The surface this nanobody covered on its target, a CENP-V/GFA domain-containing protein, was largely hydrophobic: a strand bearing valine and phenylalanine, neighbouring loops studded with methionines, and the C-terminal tail. All structures and changes in binding were computed, not measured.

The target sequence was: MPDIKGSCRCGKVTYSSSADPVFAGVCHCTTCQKSTGSAFATVVAVPTASVTVTGTTKRFDDVGDSGNPTHRNFCPECGSTVTQSADVMEGITMIGVGTLSDPSWVKPAMQIYCDSALPWAKIAELQGFPKMPG

The starting nanobody, numbered sequentially along its chain, was: EVQLQASGGGLVQAGGSLRLSCAASGSFTLIFTMAWYRQSPGKERELVAKSFGVLKKYADSVKGRFTISNDAAKNTVDLQMNSLKPEDTAVYYCNAFVIYRRNGVFKPEMVWGQGTQVTVSS

Predicted structure:
């Protein structure tokens, strides 16, 4: 059972999850690229009901590449996004793997929006989809 | 092991309606999408409608007549088929893209249900 806990960069916002993750994955979509400032986002998903957040966060409401409403909760002191949600994934909270205290257990199941991927950033031997899976 | 159980098919007159239902059961951590496909004799299986939470996609031939809906709490997807035409006659298959965990590893998998026959008489 992985130990799911982490924090923002400054440590003022922390979180933990009492449940096992239900999903881990990589997204290359342009919204993920811009919101992270990185080549792609890597997230783990846990049931929202299992998540406890301590500290003050602010929320930014956005729309992903699929047209799906998304919501980022970030630390206003240091800017780190600590949790995220998407309306298509009701009851699921996504955590960027970089905020985990120990991300070493994370094994993504797939990568999506590979059509938007930077050529050098596609992950070898990971099942990929041009856009959404299916 | 994940299983999909489809129901609701049958014989209906042109212009009529049917509602198909599909339920997922078994060991999985997440259902990513649920969809309905159909296959007529001698033709390849084609997408009818797909659901990813609030996002829905429909084949052009069924837009305005068919409505897909899902209940994430029950792991079900329904297809309401109105204004049915003889060309809608096919075996309808439900499909899910699931994530399951085996030996500590998350694995994506496409799972298919048993078909249910829909026959539309003219």
């Amino acid at each position: 059972m992985p130990d799911i806990k982490g924090s923002c960069r400054c440590g003022k916002v922390t979180y933990s999850s009492s449940a096992d993750p239900v999903f881990a994955g990589v997204c290359h979509c342009t919204t993920c690229q811009k919101s992270t400032g990185s080549a792609f986002a890597t997230v783990v998903a846990v049931p929202t009901a299992s998540v406890t957040v301590t500290g003050t966060t602010k929320r930014f409401d956005d729309v992903g590449d699929s047209g799906n409403p998304t919501h980022r909760n970030f630390c206003p002191e240091c800017g780190s996004t600590v949790t995220q949600s998407a309306d298509v994934m009701e009851g699921i909270t996504m955590i960027g793997v970089g905020t985990l205290s120990d991300p070493s257990w994370v094994k993504p199941a797939m990568q999506i929006y590979c059509d938007s991927a930077l050529p050098w950033a596609k992950i070898a031997e990971l099942q990929g989809f041009p856009k959404m899976p299916g | 092991e994940v299983q999909l159980q489809a129901s609701g098919g049958g014989l209906v007159q042109a212009g009529g309606s049917l509602r198909l239902s599909c339920a997922a059961s078994g060991s999985f951590t997440l259902i990513f999408t649920m969809a309905w496909y159909r296959q007529s004799p001698g033709k390849e299986r084609e997408l009818v409608a797909k659901s990813f939470g609030v996002l829905k996609k429909y084949a052009d031939s069924v837009k305005g007549r068919f409505t897909i809906s899902n209940d994430a709490a029950k792991n079900t997807v329904d297809l309401q088929m109105n204004s049915l035409k003889p060309e809608d006659t096919a075996v309808y298959y439900c499909n899910a893209f699931v994530i399951y965990r085996r030996n500590g590893v998350f694995k994506p998998e496409m799972v298919w249900g048993q078909g249910t026959q829909v026959t539309v008489s003219s």

The binder's CDR1 lay against the strand around target Phe23, CDR2 reached target Val88 and the tail, and CDR3 spanned strand and tail. Each mutant was built on the baseline, the best design up to that point, and its substitutions were kept only if it did better.

The F97Y/I99Y mutant was predicted to be less able to bind. In the baseline, binder Phe97 had rested against target Met110, Phe129 and Pro133, and binder Ile99 against target Phe23. The mutant could not be placed reliably, perhaps because hydroxyl groups were costly to bury there.

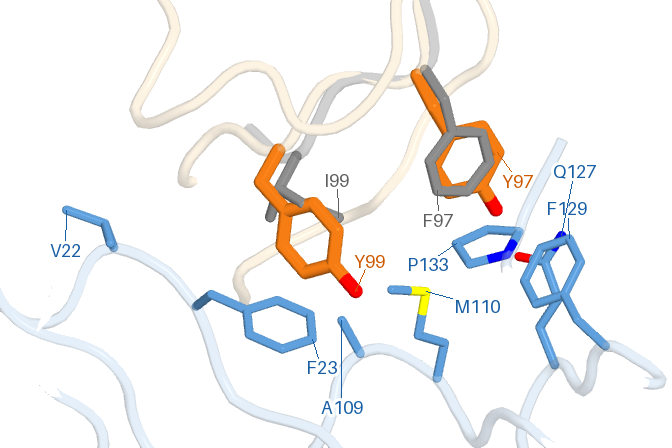
F97Y/I99Y overlaid on the baseline pose, with old side chains gray, new ones orange, and target residues, including Phe23, Met110 and Phe129, blue. The close-ups each come from a single predicted structure, whose polar contacts are dashed; the description keeps to bonds found in a majority of the models.

Following L30F, the binder was expected to bind more strongly. In CDR1, leucine had touched target Phe23 and Met89; phenylalanine kept both and added Val22 and Ile92, suggesting that the larger ring filled this hydrophobic patch better. This became the baseline.

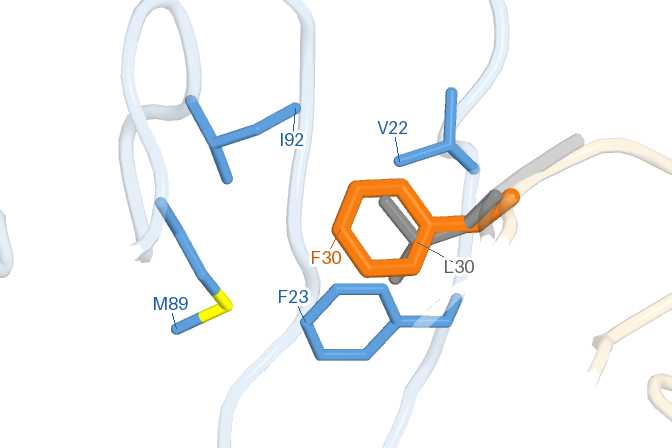
L30F beside target Val22, Phe23, Met89 and Ile92.

With F32E/F106V/P108Y, predicted binding went down sharply. Binder Phe32 had contacted target Phe23, Met110 and Pro133, while binder Phe106 covered the strand and Pro108 met target Ala109. No dependable pose emerged, but a charge amid nonpolar groups and the loss of aromatic surface were plausible costs.

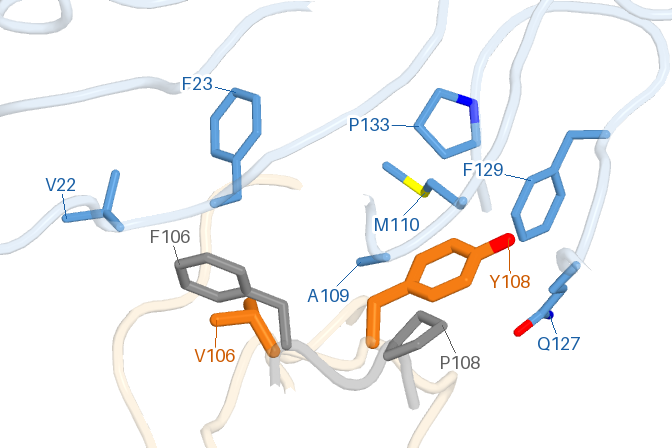
F106V/P108Y overlaid on the baseline pose near target Phe23, Ala109 and Met110.

Predicted affinity for F97L/R101P fell steeply. Binder Phe97 had bridged target Met110 and the tail, and binder Arg101 had touched target Pro2. The new arrangement was uncertain; leucine may have been too small, or proline may have distorted CDR3.

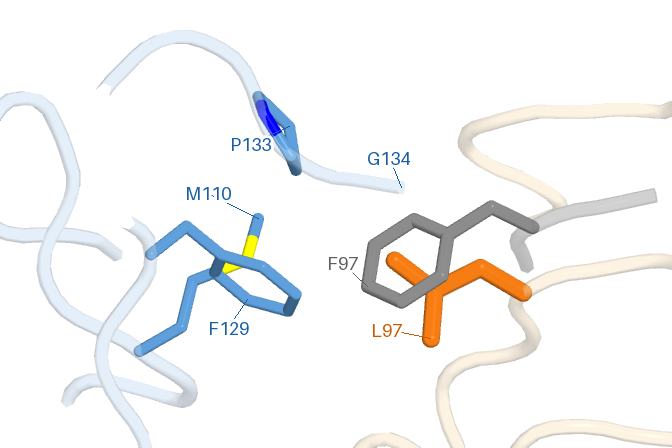
F97L beside target Met110, Phe129, Pro133 and Gly134.

The V54T/K107R mutant was modelled as better able to bind. In CDR2, Val54 had leaned on target Val88 and Glu90; threonine stayed against Glu90 and gained a hydrogen bond with Val88. That bond joined the backbones, so any help from the hydroxyl was probably indirect. Binder Lys107 had grazed target Ala109, and arginine found no lasting partner. Both substitutions were kept.

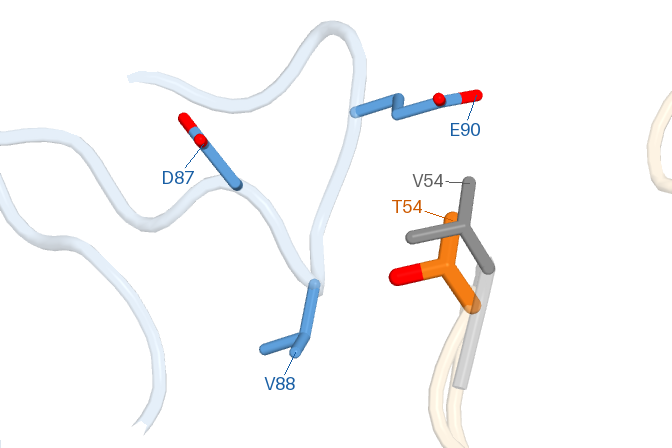
V54T beside target Asp87, Val88 and Glu90.

After T29V/T54D/L55A, computed binding was far weaker. Binder Thr29 had hydrogen-bonded to the backbone of target Val22, which valine's side chain could not do. Binder Asp54 might have repelled target Glu90, whereas binder Leu55 had only brushed target Asn68 and Val88. Without a trustworthy pose, these explanations remained guesses.

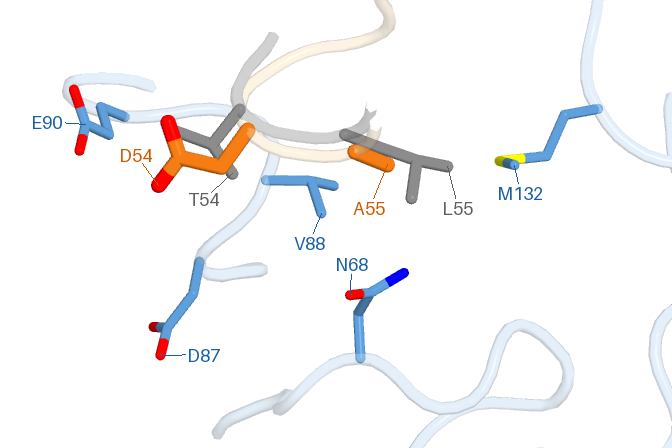
T54D/L55A overlaid on the baseline pose near target Asn68, Val88 and Glu90.

For F30I/G53N, expected binding dropped a long way. Branched isoleucine may have failed to cover the target patch from Val22 to Ile92 as the ring had, and asparagine may have crowded the spot where binder Gly53 skimmed target Val88. The mutant had no convincing placement.

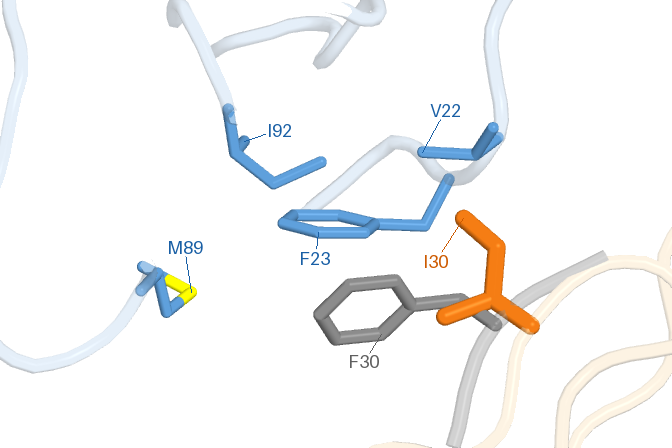
F30I overlaid on the baseline pose near target Val22, Phe23, Met89 and Ile92.

Predicted affinity for F30I/F32N/F97L was much lower. With these rings gone, the binder sat differently: its Ile30 moved to target Met110, its Leu97 left the tail for target Val22, and its Asn32 hydrogen-bonded to the backbone of target Ala24. Together, the rings had apparently set the orientation.

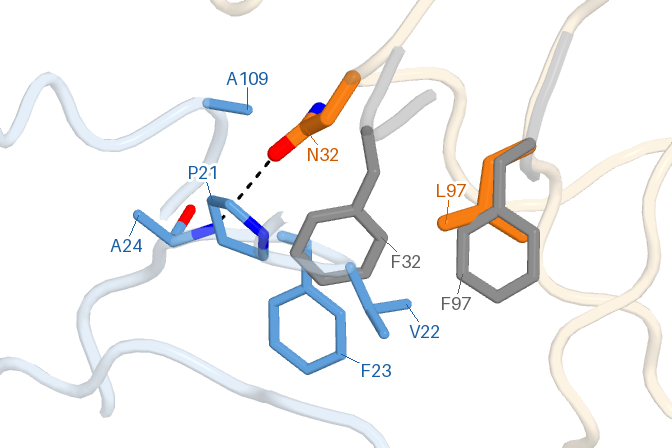
F32N/F97L near target Val22, Phe23 and Ala24, with the baseline binder overlaid on the new pose.

F52Y/F106M was predicted to leave the nanobody less able to bind. Binder Tyr52 kept target Met132 but lost Met89, and binder Met106 kept target Pro21 and Phe23 but lost Val22 and Ala24. Gains elsewhere, including a hydrogen bond from binder Arg101 to the backbone of target Pro21, seemingly did not compensate.

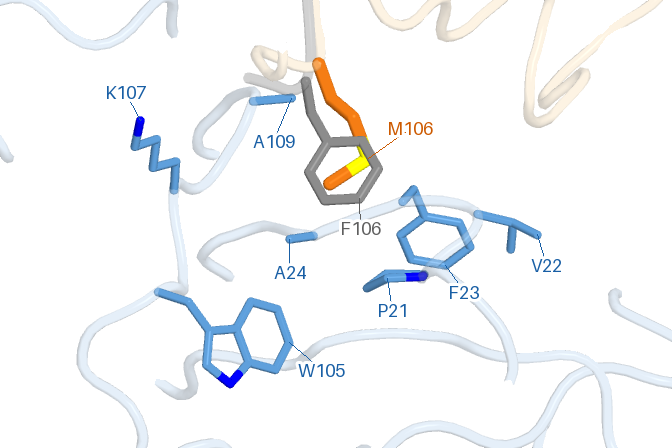
F106M beside target Pro21, Val22, Phe23 and Ala24.

Following L55K/F106W/E109A, modelled binding was stronger. Binder Lys55 hydrogen-bonded to target Asn68, which leucine had scarcely reached. Binder Trp106 retained the strand contacts, added target Trp105 and Ala109, and hydrogen-bonded to the backbone of target Val22, something phenylalanine's ring could not offer. Either gain could have helped; binder position 109 made no steady contact before or after. All three substitutions entered the baseline.

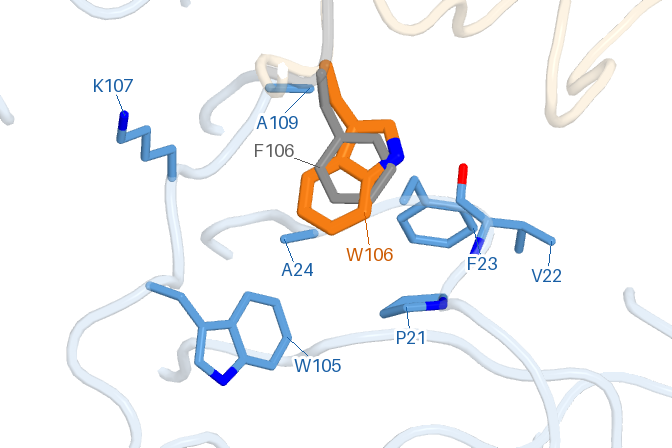
F106W beside target Val22, Phe23, Trp105 and Ala109.

With K57T/W106M/M110D, predicted binding went up. The contacts did not readily explain why. Binder Met106 held only target Pro21 and Phe23, binder Asp110 lost methionine's contact with target Gly134, and binder position 57 stayed unengaged. The visible gain was a hydrogen bond from binder Arg101 to the backbone of target Pro21. This mutant became the baseline.

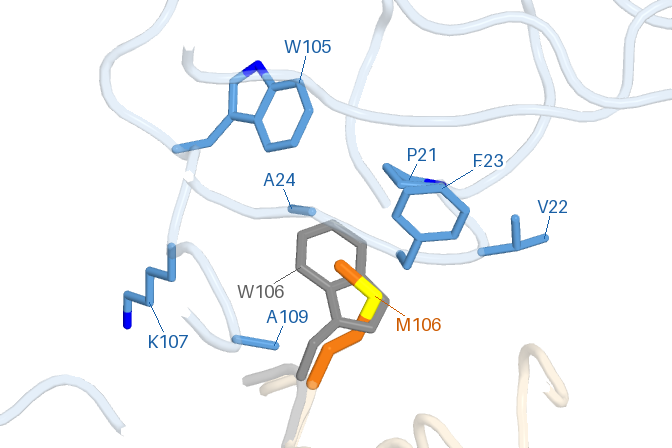
W106M beside target Pro21, Val22, Phe23 and Trp105.

Computed affinity for F30M/T54Y/F97L fell heavily. Binder Met30 no longer reached target Ile92, binder Tyr54 touched target Asp87 and Val88 without the backbone hydrogen bond, and binder Leu97 retained only target Pro133. Any of these losses could have contributed.

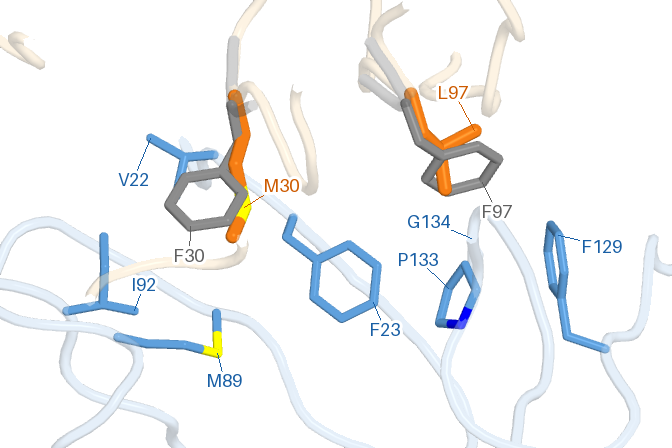
F30M/F97L beside target Phe23, Met89, Ile92 and Pro133.

The G53P/F97I/I99R mutant was expected to be far less able to bind. It removed the ring against the target's tail, put a charge where binder Ile99 had met target Phe23 and Met110, and constrained CDR2 near target Val88. Each was a plausible liability, though the pose was too uncertain to tell.

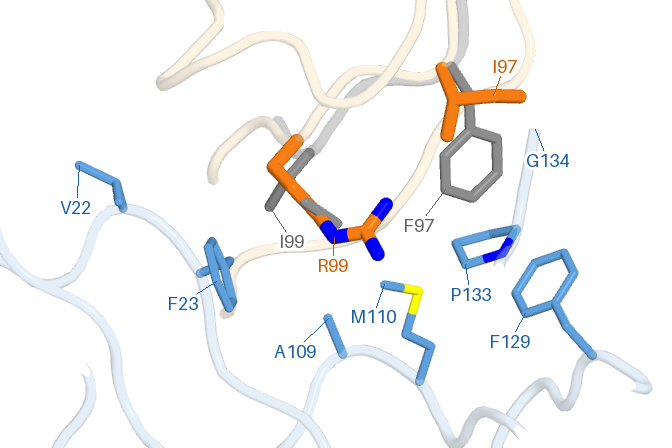
F97I/I99R overlaid on the baseline pose near target Phe23, Met110 and Phe129.

After T29M/T54V/M106F, the binder was predicted to bind much more weakly. Its Met29 and Val54 still touched target Val22 and Val88, respectively, but the hydrogen bonds to both vanished, as did that from binder Arg101 to target Pro21. Binder Phe106 added target Ala24 and Ala109, apparently too little in return.

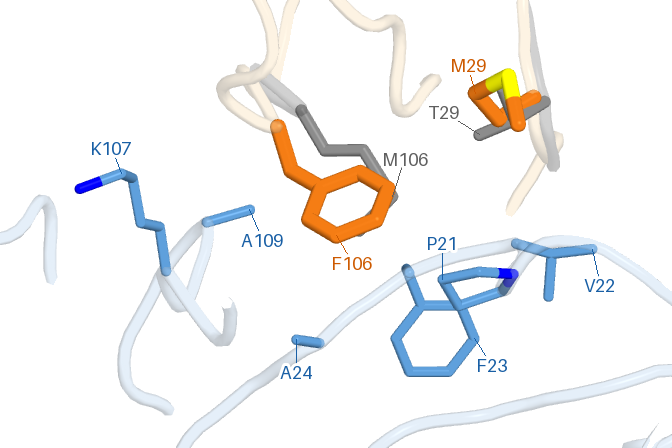
T29M/M106F beside target Pro21, Val22, Phe23 and Ala24.

For F52Y/I99L/R101L, modelled binding went down markedly. Binder Tyr52 kept phenylalanine's partners, but binder Leu99 traded target Met110 for Ala109, and binder Leu101 lost the hydrogen bond to target Pro21. Binder Phe97 and Pro108 also let go of target Met110, so uncovering that methionine may have mattered.

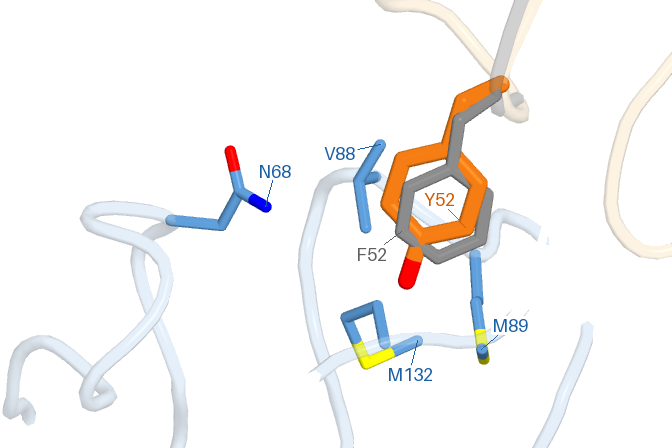
F52Y beside target Val88, Met89 and Met132.

Predicted affinity for I99V/M106A/R107Y dropped substantially. Binder Val99 only grazed target Phe23 and Met110, binder Ala106 lost target Pro21 and Phe23, and binder Tyr107 lacked even arginine's faint contact with target Ala109. The shorter side chains probably left CDR3 loosely packed.

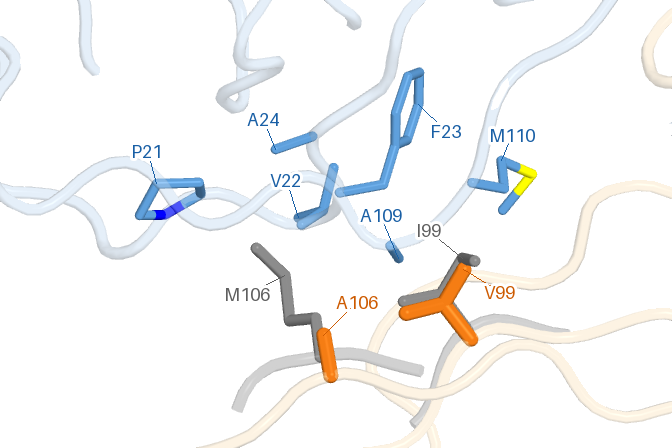
I99V/M106A beside target Pro21, Phe23 and Met110.

The best design overall therefore carried L30F/V54T/L55K/K57T/F106M/K107R/E109A/M110D. It was predicted to bind far better than the start, with a confidently modelled interface.

Its sequence was: EVQLQASGGGLVQAGGSLRLSCAASGSFTFIFTMAWYRQSPGKERELVAKSFGTKKTYADSVKGRFTISNDAAKNTVDLQMNSLKPEDTAVYYCNAFVIYRRNGVMRPADVWGQGTQVTVSS

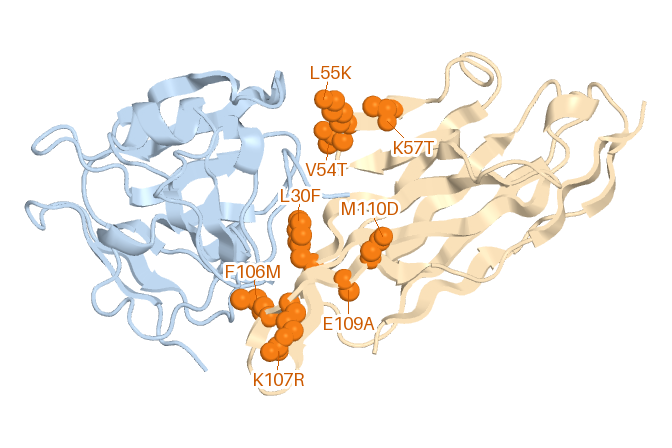
The final complex, with the target pale blue, the binder pale orange, and side chains differing from the start as orange spheres.

What the predictions favored was a hydrophobic core on the binder: Phe30 against target Val22, Phe23, Met89 and Ile92; Phe32 and Ile99 across target Phe23 and Met110; Phe97 between target Met110 and the tail; and Phe52 against target Val88, Met89 and Met132. Only Phe30 was introduced alone, so the other preferences were inferred from grouped substitutions.

Around that core, they favored hydrogen bonds to the target's backbone, from binder Thr29, Thr54 and Arg101, alongside the unvaried Lys50. Binder position 106 accommodated a sizeable hydrophobic side chain, such as methionine or tryptophan. The things to avoid were shrinking the core side chains, adding charges or hydroxyls among them, and giving up the surrounding hydrogen bonds merely for more packing.